Mutations in a nanobody against a threonyl-tRNA synthetase editing domain protein

The target was a bacterial threonyl-tRNA synthetase editing domain-containing protein.

Target sequence: MRLLIWHVEKFVCKITERGRSPIVEEFDDPVTAVENALLLLVSVEKADEADPAGVVRKAVDEIAAHAAQLKVDTVVVHPFAHLFGELSRPRTAVKVLDAVAEGLRAHGLTAIRTPFGWFNELEIKAKGHPLSRLARIITSDQA

Starting nanobody, numbered sequentially along the chain: EVQLVESGGGLVQAGGSLRLSCVASGITFRTFQMAWYRQPPGNERDWVATISKSLKFDADSVKGRFTVSRDNAKNTLYLQMNSLEPEDTATYYCWDKGRRIWGQGTLVTVSS

The two are predicted to dock like this:
Amino acid sequence: MRLLIWHVEKFVCKITERGRSPIVEEFDDPVTAVENALLLLVSVEKADEADPAGVVRKAVDEIAAHAAQLKVDTVVVHPFAHLFGELSRPRTAVKVLDAVAEGLRAHGLTAIRTPFGWFNELEIKAKGHPLSRLARIITSDQA
Amino acid sequence: EVQLVESGGGLVQAGGSLRLSCVASGITFRTFQMAWYRQPPGNERDWVATISKSLKFDADSVKGRFTVSRDNAKNTLYLQMNSLEPEDTATYYCWDKGRRIWGQGTLVTVSS
């Protein structure tokens, strides 16, 4: 799993068009908007298919620790395929994204998952402190 | 227990106005996204408007006529509906996106 972990002042995602994935999720509303949150830009990789639960557990632990350090209670799990990794199958990606969001909710965080398989407009205002932007590559021992 | 309770629905003539309220009960911090939806009779539930902490978005069908707002001290979400049309007839629901809970709905009927 490859992810960017950004502390944002603002994140807005507006769904625009159906993507080219064989999986395009139905959505509750076309807009996701958060303020003072962690934005998680997530690529689920082919290697993650070997042990999805292990990758999810490691990701959740790291993200929750970072949220606690920053005293942020809201996180956005956003599918983001443009992190140069070899992508997993879409079905695995959706399951992993859901498991990450659920794991973060189990830590007492408000986790919002944006819909998979859509084009969208993004507005991102990242904060400018030393811990505001992290990048991670997370692997399981089984991969 | 967190519950969402809508109120302010009723019968109104076309061109009229209504203000819907959605009160959250229980112990909560109010930093999450909320929305209004509507379900016209015999149709699917449609998105109407979304509010984050301070940002507001609305559907094209209601743009300029409906205004979403919130009062975090009262744990209350509002929908101000102006220039109502018969096509606005629906059950209106509030949605807490962060906690993934729906209200019970309040019926709005717009007569010609």

All structures and outcomes here were computed, and none was confirmed by experiment.

1. In this binder, the CDR2 mutation L55P was predicted to reduce binding sharply. L55 had rested against target K10 and E35, whereas the proline could not be placed reliably. Proline restricts the backbone and lacks an amide hydrogen, so it may have distorted the loop. The starting nanobody remained the current lead.

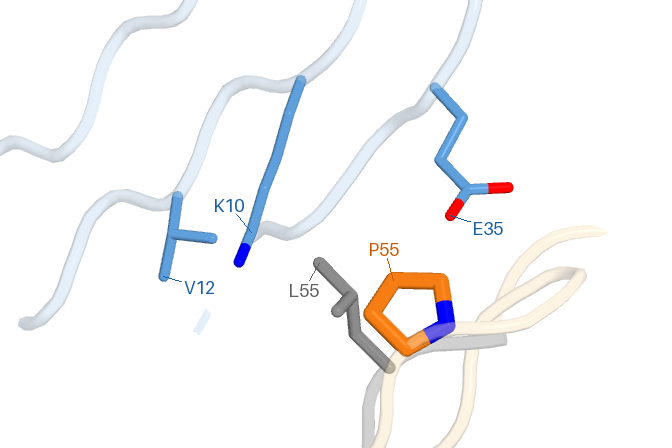
L55P, with the old side chain in gray, the new one in orange and target K10, V12 and E35 in blue. In every panel, a dashed line is a polar contact in that particular model; some don't hold up in repeat predictions, and the text doesn't count them.

2. With G98T in CDR3, the design roughly matched the current lead as a predicted binder. Glycine had grazed target T110, and threonine found no lasting contact. Gains elsewhere, such as binder F32 against target I112, may have offset losses such as binder K97 leaving that residue. The mutation was not kept.

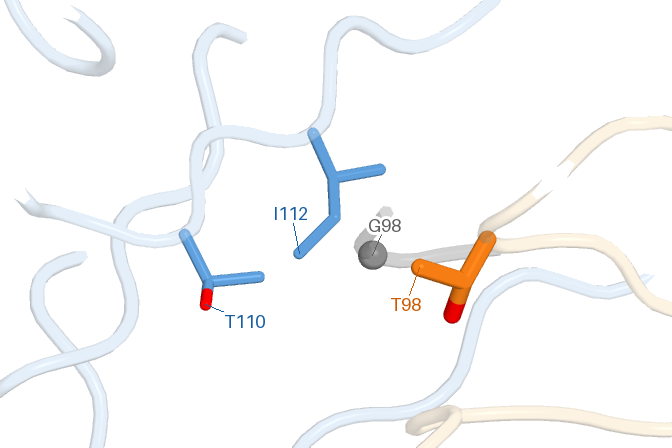
G98T with target T110 and I112.

3. In a word, the prediction for F57H in CDR2 was worse. Phenylalanine had covered V12, K14, V31 and A33 on the target's strands, while histidine reached only V31. The more polar ring probably suited this largely hydrophobic patch less well.

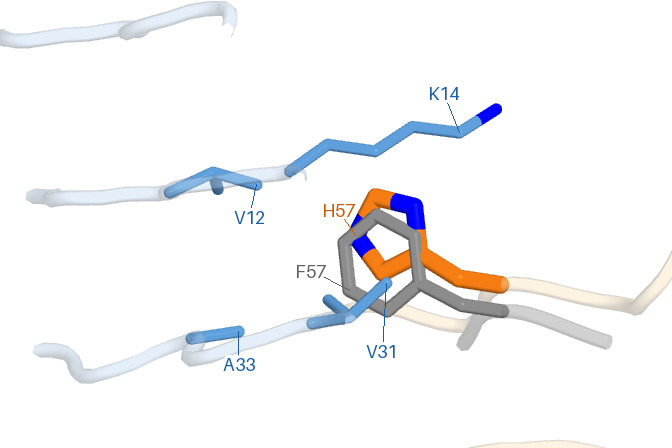
F57H with target V12, K14, V31 and A33.

4. In the modelled complex, the CDR2 variant K53H bound about as favorably as the current lead. Both residues hydrogen-bonded to target E35 through their backbone, which probably made the side chain unimportant. K53 was retained.

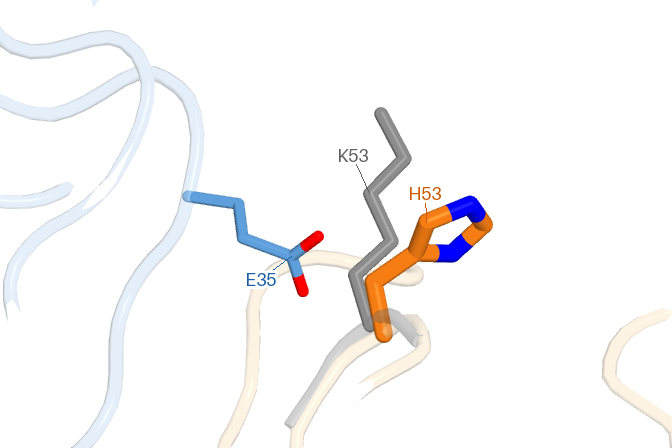
K53H with target E35.

5. S52Y, also in CDR2, reduced predicted binding. Serine had sat against target A33 and hydrogen-bonded to target E35. The tyrosine's position was uncertain, so crowding by its large ring was only a possible explanation.

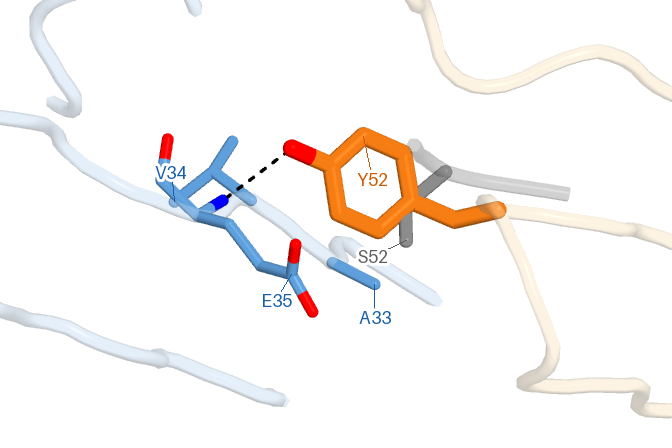
S52Y with target A33, V34 and E35.

6. A design carrying T31E in CDR1 was expected to bind about as well as the current lead. Neither residue made steady contact with the target, so the added charge apparently had little to act on. It was not carried forward.

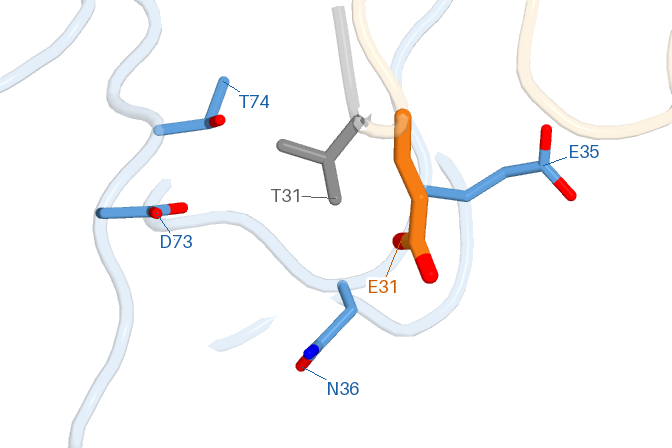
T31E with target E35, N36, D73 and T74.

7. The computed verdict on G98L in CDR3 was, in a word, better. Leucine only brushed target T110 and I112, where glycine had brushed T110, so direct contacts hardly explained the gain. Elsewhere, binder F32, T50 and W95 settled against target V34, V31 and D28, respectively, while binder Y37 lost its contacts with target D28 and its bond to the backbone of target D29. Leucine may have shifted the overall fit in a way threonine had not. This design became the current lead.

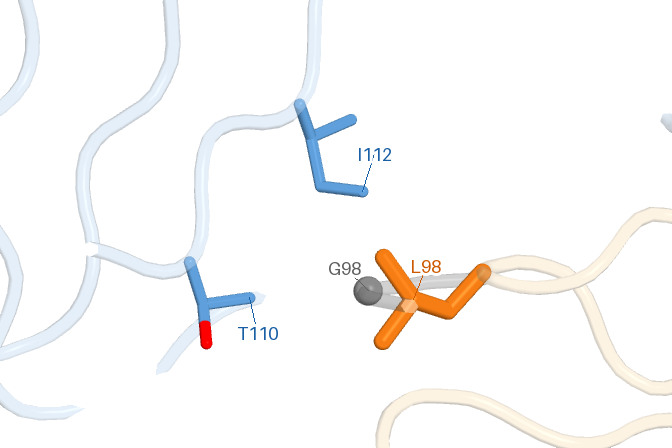
G98L with target T110 and I112.

8. In the modelled complex, the CDR3 variant K97Q bound far less favorably than the current lead. Lysine had formed a salt bridge with target D29 and hydrogen bonds with target T32 and the backbone of target V31. Glutamine, shorter and neutral, merely skimmed these residues and target I112. Binder Y37 regained its bonds to the target backbone, but these apparently could not replace the lysine's network.

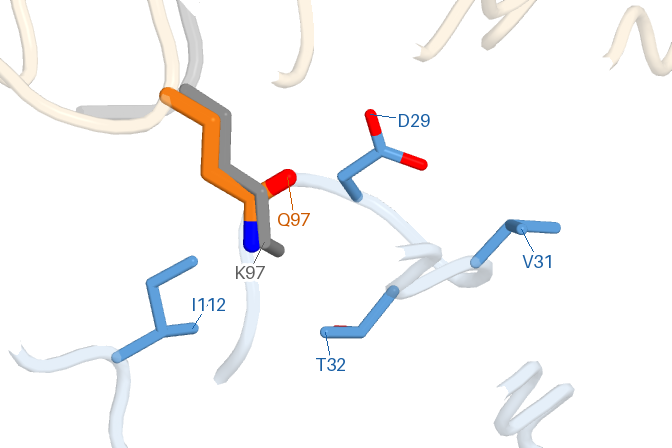
K97Q with target D29, V31, T32 and I112.

9. In this binder, F57L in CDR2 boosted predicted binding. Phenylalanine had by then been touching target V12 and A33. Leucine kept only the V12 contact, while binder framework residue W47 gained one with target K14. A compact, fully nonpolar side chain may have fitted the patch more easily, without the polarity of histidine. The design, carrying G98L and F57L, became the current lead.

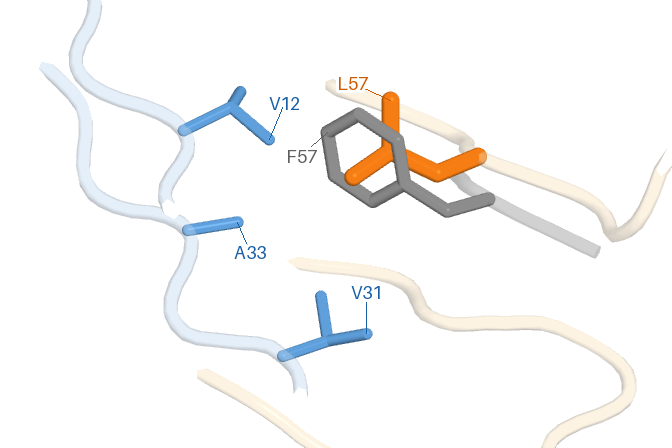
F57L with target V12, V31 and A33.

10. With K53G in CDR2, predicted binding stayed about level with the current lead. The backbone hydrogen bond to target E35 faded to a glancing contact. Binder S52 and L55 also lost bonds to that glutamate, although S52 gained one to the backbone of target A33. The contacts did not explain why these losses cost so little, and the mutation was not kept.

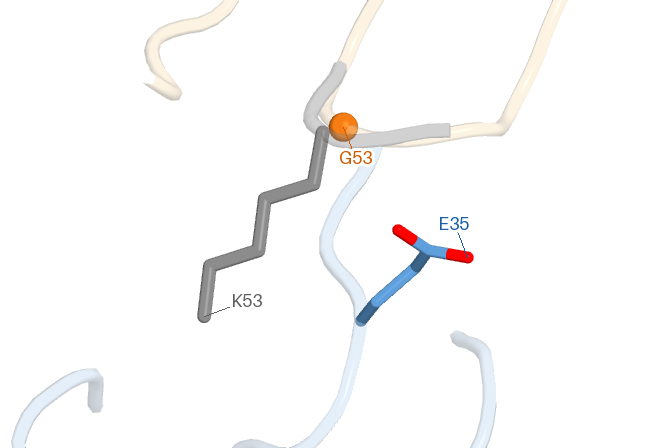
K53G with target E35.

11. Put briefly, the prediction for L57W in CDR2 was far worse. Leucine had leaned on target V12 alone, whereas tryptophan also spread to target K10 and A33. Lost contacts therefore did not account for the result. The bulky ring may have strained the fit, consistent with leucine having outperformed phenylalanine.

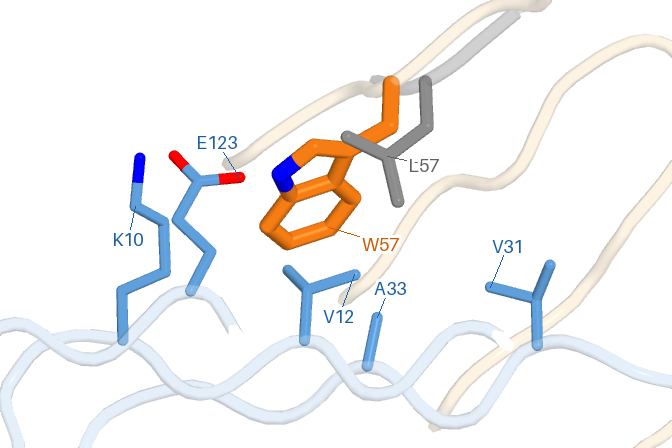
L57W with target K10, V12, V31, A33 and E123.

12. As modelled, the CDR2 variant L55T bound less favorably than the current lead. Threonine kept the backbone hydrogen bond to target E35 and added one from its hydroxyl, but gave up leucine's packing against target K10 and E35. Binder S54 also lost its side-chain bond to that glutamate. Covering the carbon stems of these charged residues seemed to be worth more than the new polar contact.

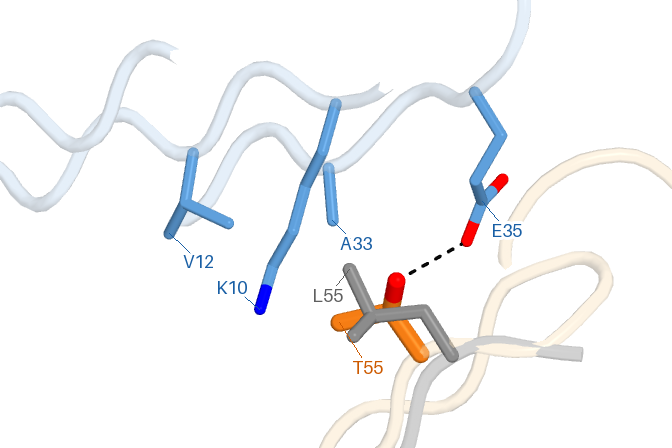
L55T with target K10, V12, A33 and E35.

13. L57K in CDR2 was predicted to weaken binding. Lysine preserved leucine's contact with target V12 and added a salt bridge to target E123. That bridge may not have repaid the cost of drawing a charged group partly out of water beside a hydrophobic patch.

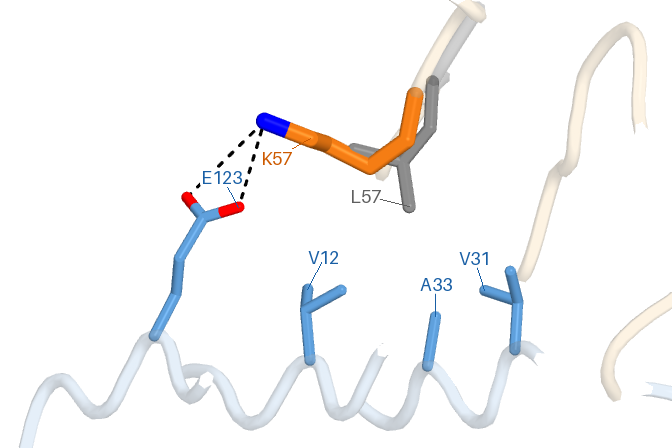
L57K with target V12, V31, A33 and E123.

14. Against L55N in CDR2, the current lead remained by far the better predicted binder. Asparagine made only faint contact with target K10 and E35, losing both leucine's packing and its backbone hydrogen bond. Binder S54 again lost its side-chain bond to target E35, and binder W47 left target K14. Losing the backbone bond as well may explain why asparagine fared worse than threonine.

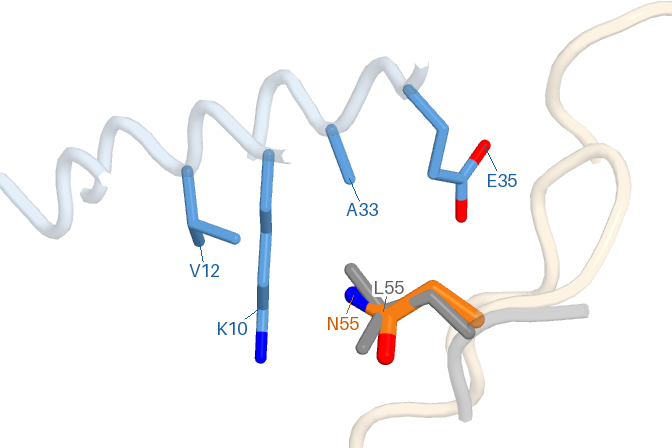
L55N with target K10, V12, A33 and E35.

15. In one word, the computed outcome of L55Q in CDR2 was worse. Like leucine, glutamine lay against target K10 and E35, and its side chain hydrogen-bonded to target E35 and the backbone of target V34. Its own backbone, however, no longer bonded to the glutamate. As with threonine and asparagine, a polar group seemed a poor substitute for leucine's nonpolar surface.

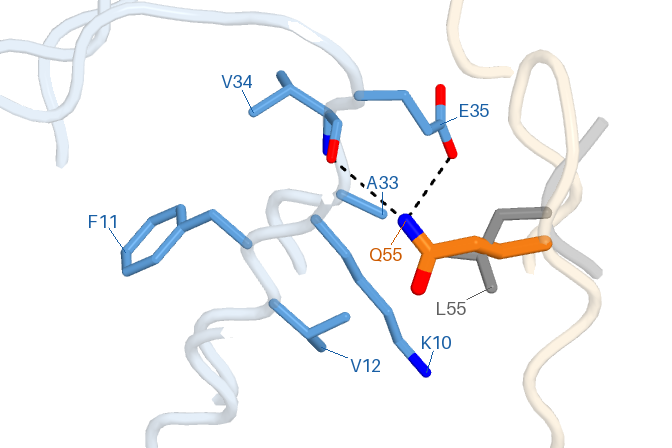
L55Q with target K10, F11, V12, A33, V34 and E35.

16. In the predicted complex, the CDR3 variant K97G bound much less favorably than the current lead. Removing the side chain erased the salt bridge to target D29 and the hydrogen bonds to target V31 and T32, leaving no stable contact. Binder Q33 and Y37 picked up hydrogen bonds to target D29 without rescuing the design. Together with K97Q, this suggested that the site needed lysine's charge and reach.

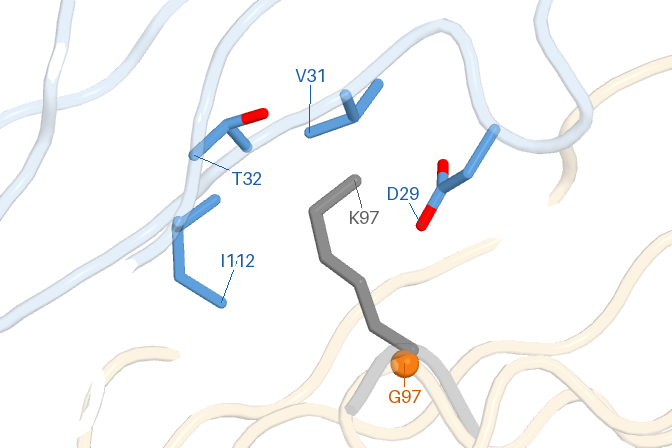
K97G with target D29, V31, T32 and I112.

17. In this binder, Q33Y in CDR1 lowered predicted binding. Glutamine had hydrogen-bonded to the target backbone at V31 and A33 while lying against target T32 and A33. Tyrosine extended the packing to target V34 and I112 but lost the bond to target V31, and binder K97 lost its hydrogen bonds to target V31 and T32. The ring probably disturbed the polar network along this strand.

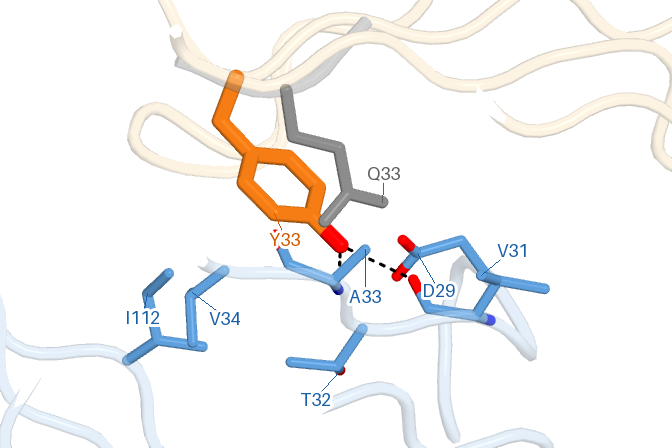
Q33Y with target D29, V31, T32, A33, V34 and I112.

The best design overall was design 9, carrying G98L and F57L. It was predicted to bind far better than the starting nanobody, and its interface was modelled with confidence.

Final sequence: EVQLVESGGGLVQAGGSLRLSCVASGITFRTFQMAWYRQPPGNERDWVATISKSLKLDADSVKGRFTVSRDNAKNTLYLQMNSLEPEDTATYYCWDKLRRIWGQGTLVTVSS

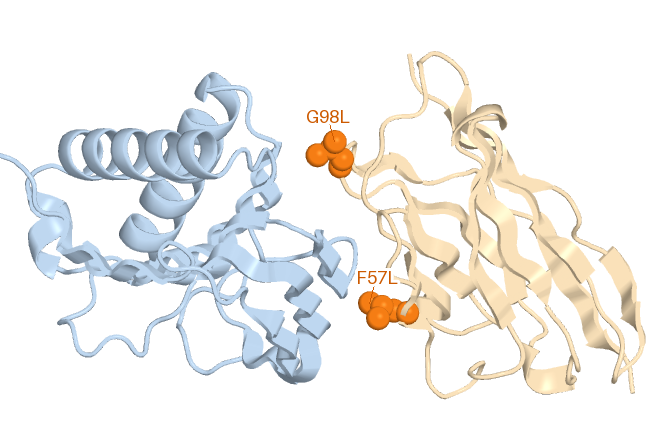
The whole final complex, with the target in pale blue, the binder in pale orange and the side chains from F57L and G98L as orange spheres.

The predictions favored a binder that engaged the target from D28 to E35 with well-placed polar groups. Binder K97 supplied a long, positive side chain for target D29, V31 and T32, and binder Q33 supplied an amide for the target's strand backbone. In CDR2, the small hydroxyl side chains of S52 and S54 joined the loop backbone in holding target E35. Binder Y37, W47, W95 and R100 added contacts around target D28 to V31, but were never varied.

Beside this network, the predictions favored medium-sized aliphatic side chains. Leucine was the best residue tried at binder position 55, against target K10 and E35, at position 57, against target V12, and at position 98, where its benefit may have been indirect. Binder positions 31 and 53 tolerated the mutations tried. The predictions argued against neutral residues at 97, proline at 55, polar replacements at 55 or 57, and large aromatic rings at 33, 52 or 57, even where these added contacts.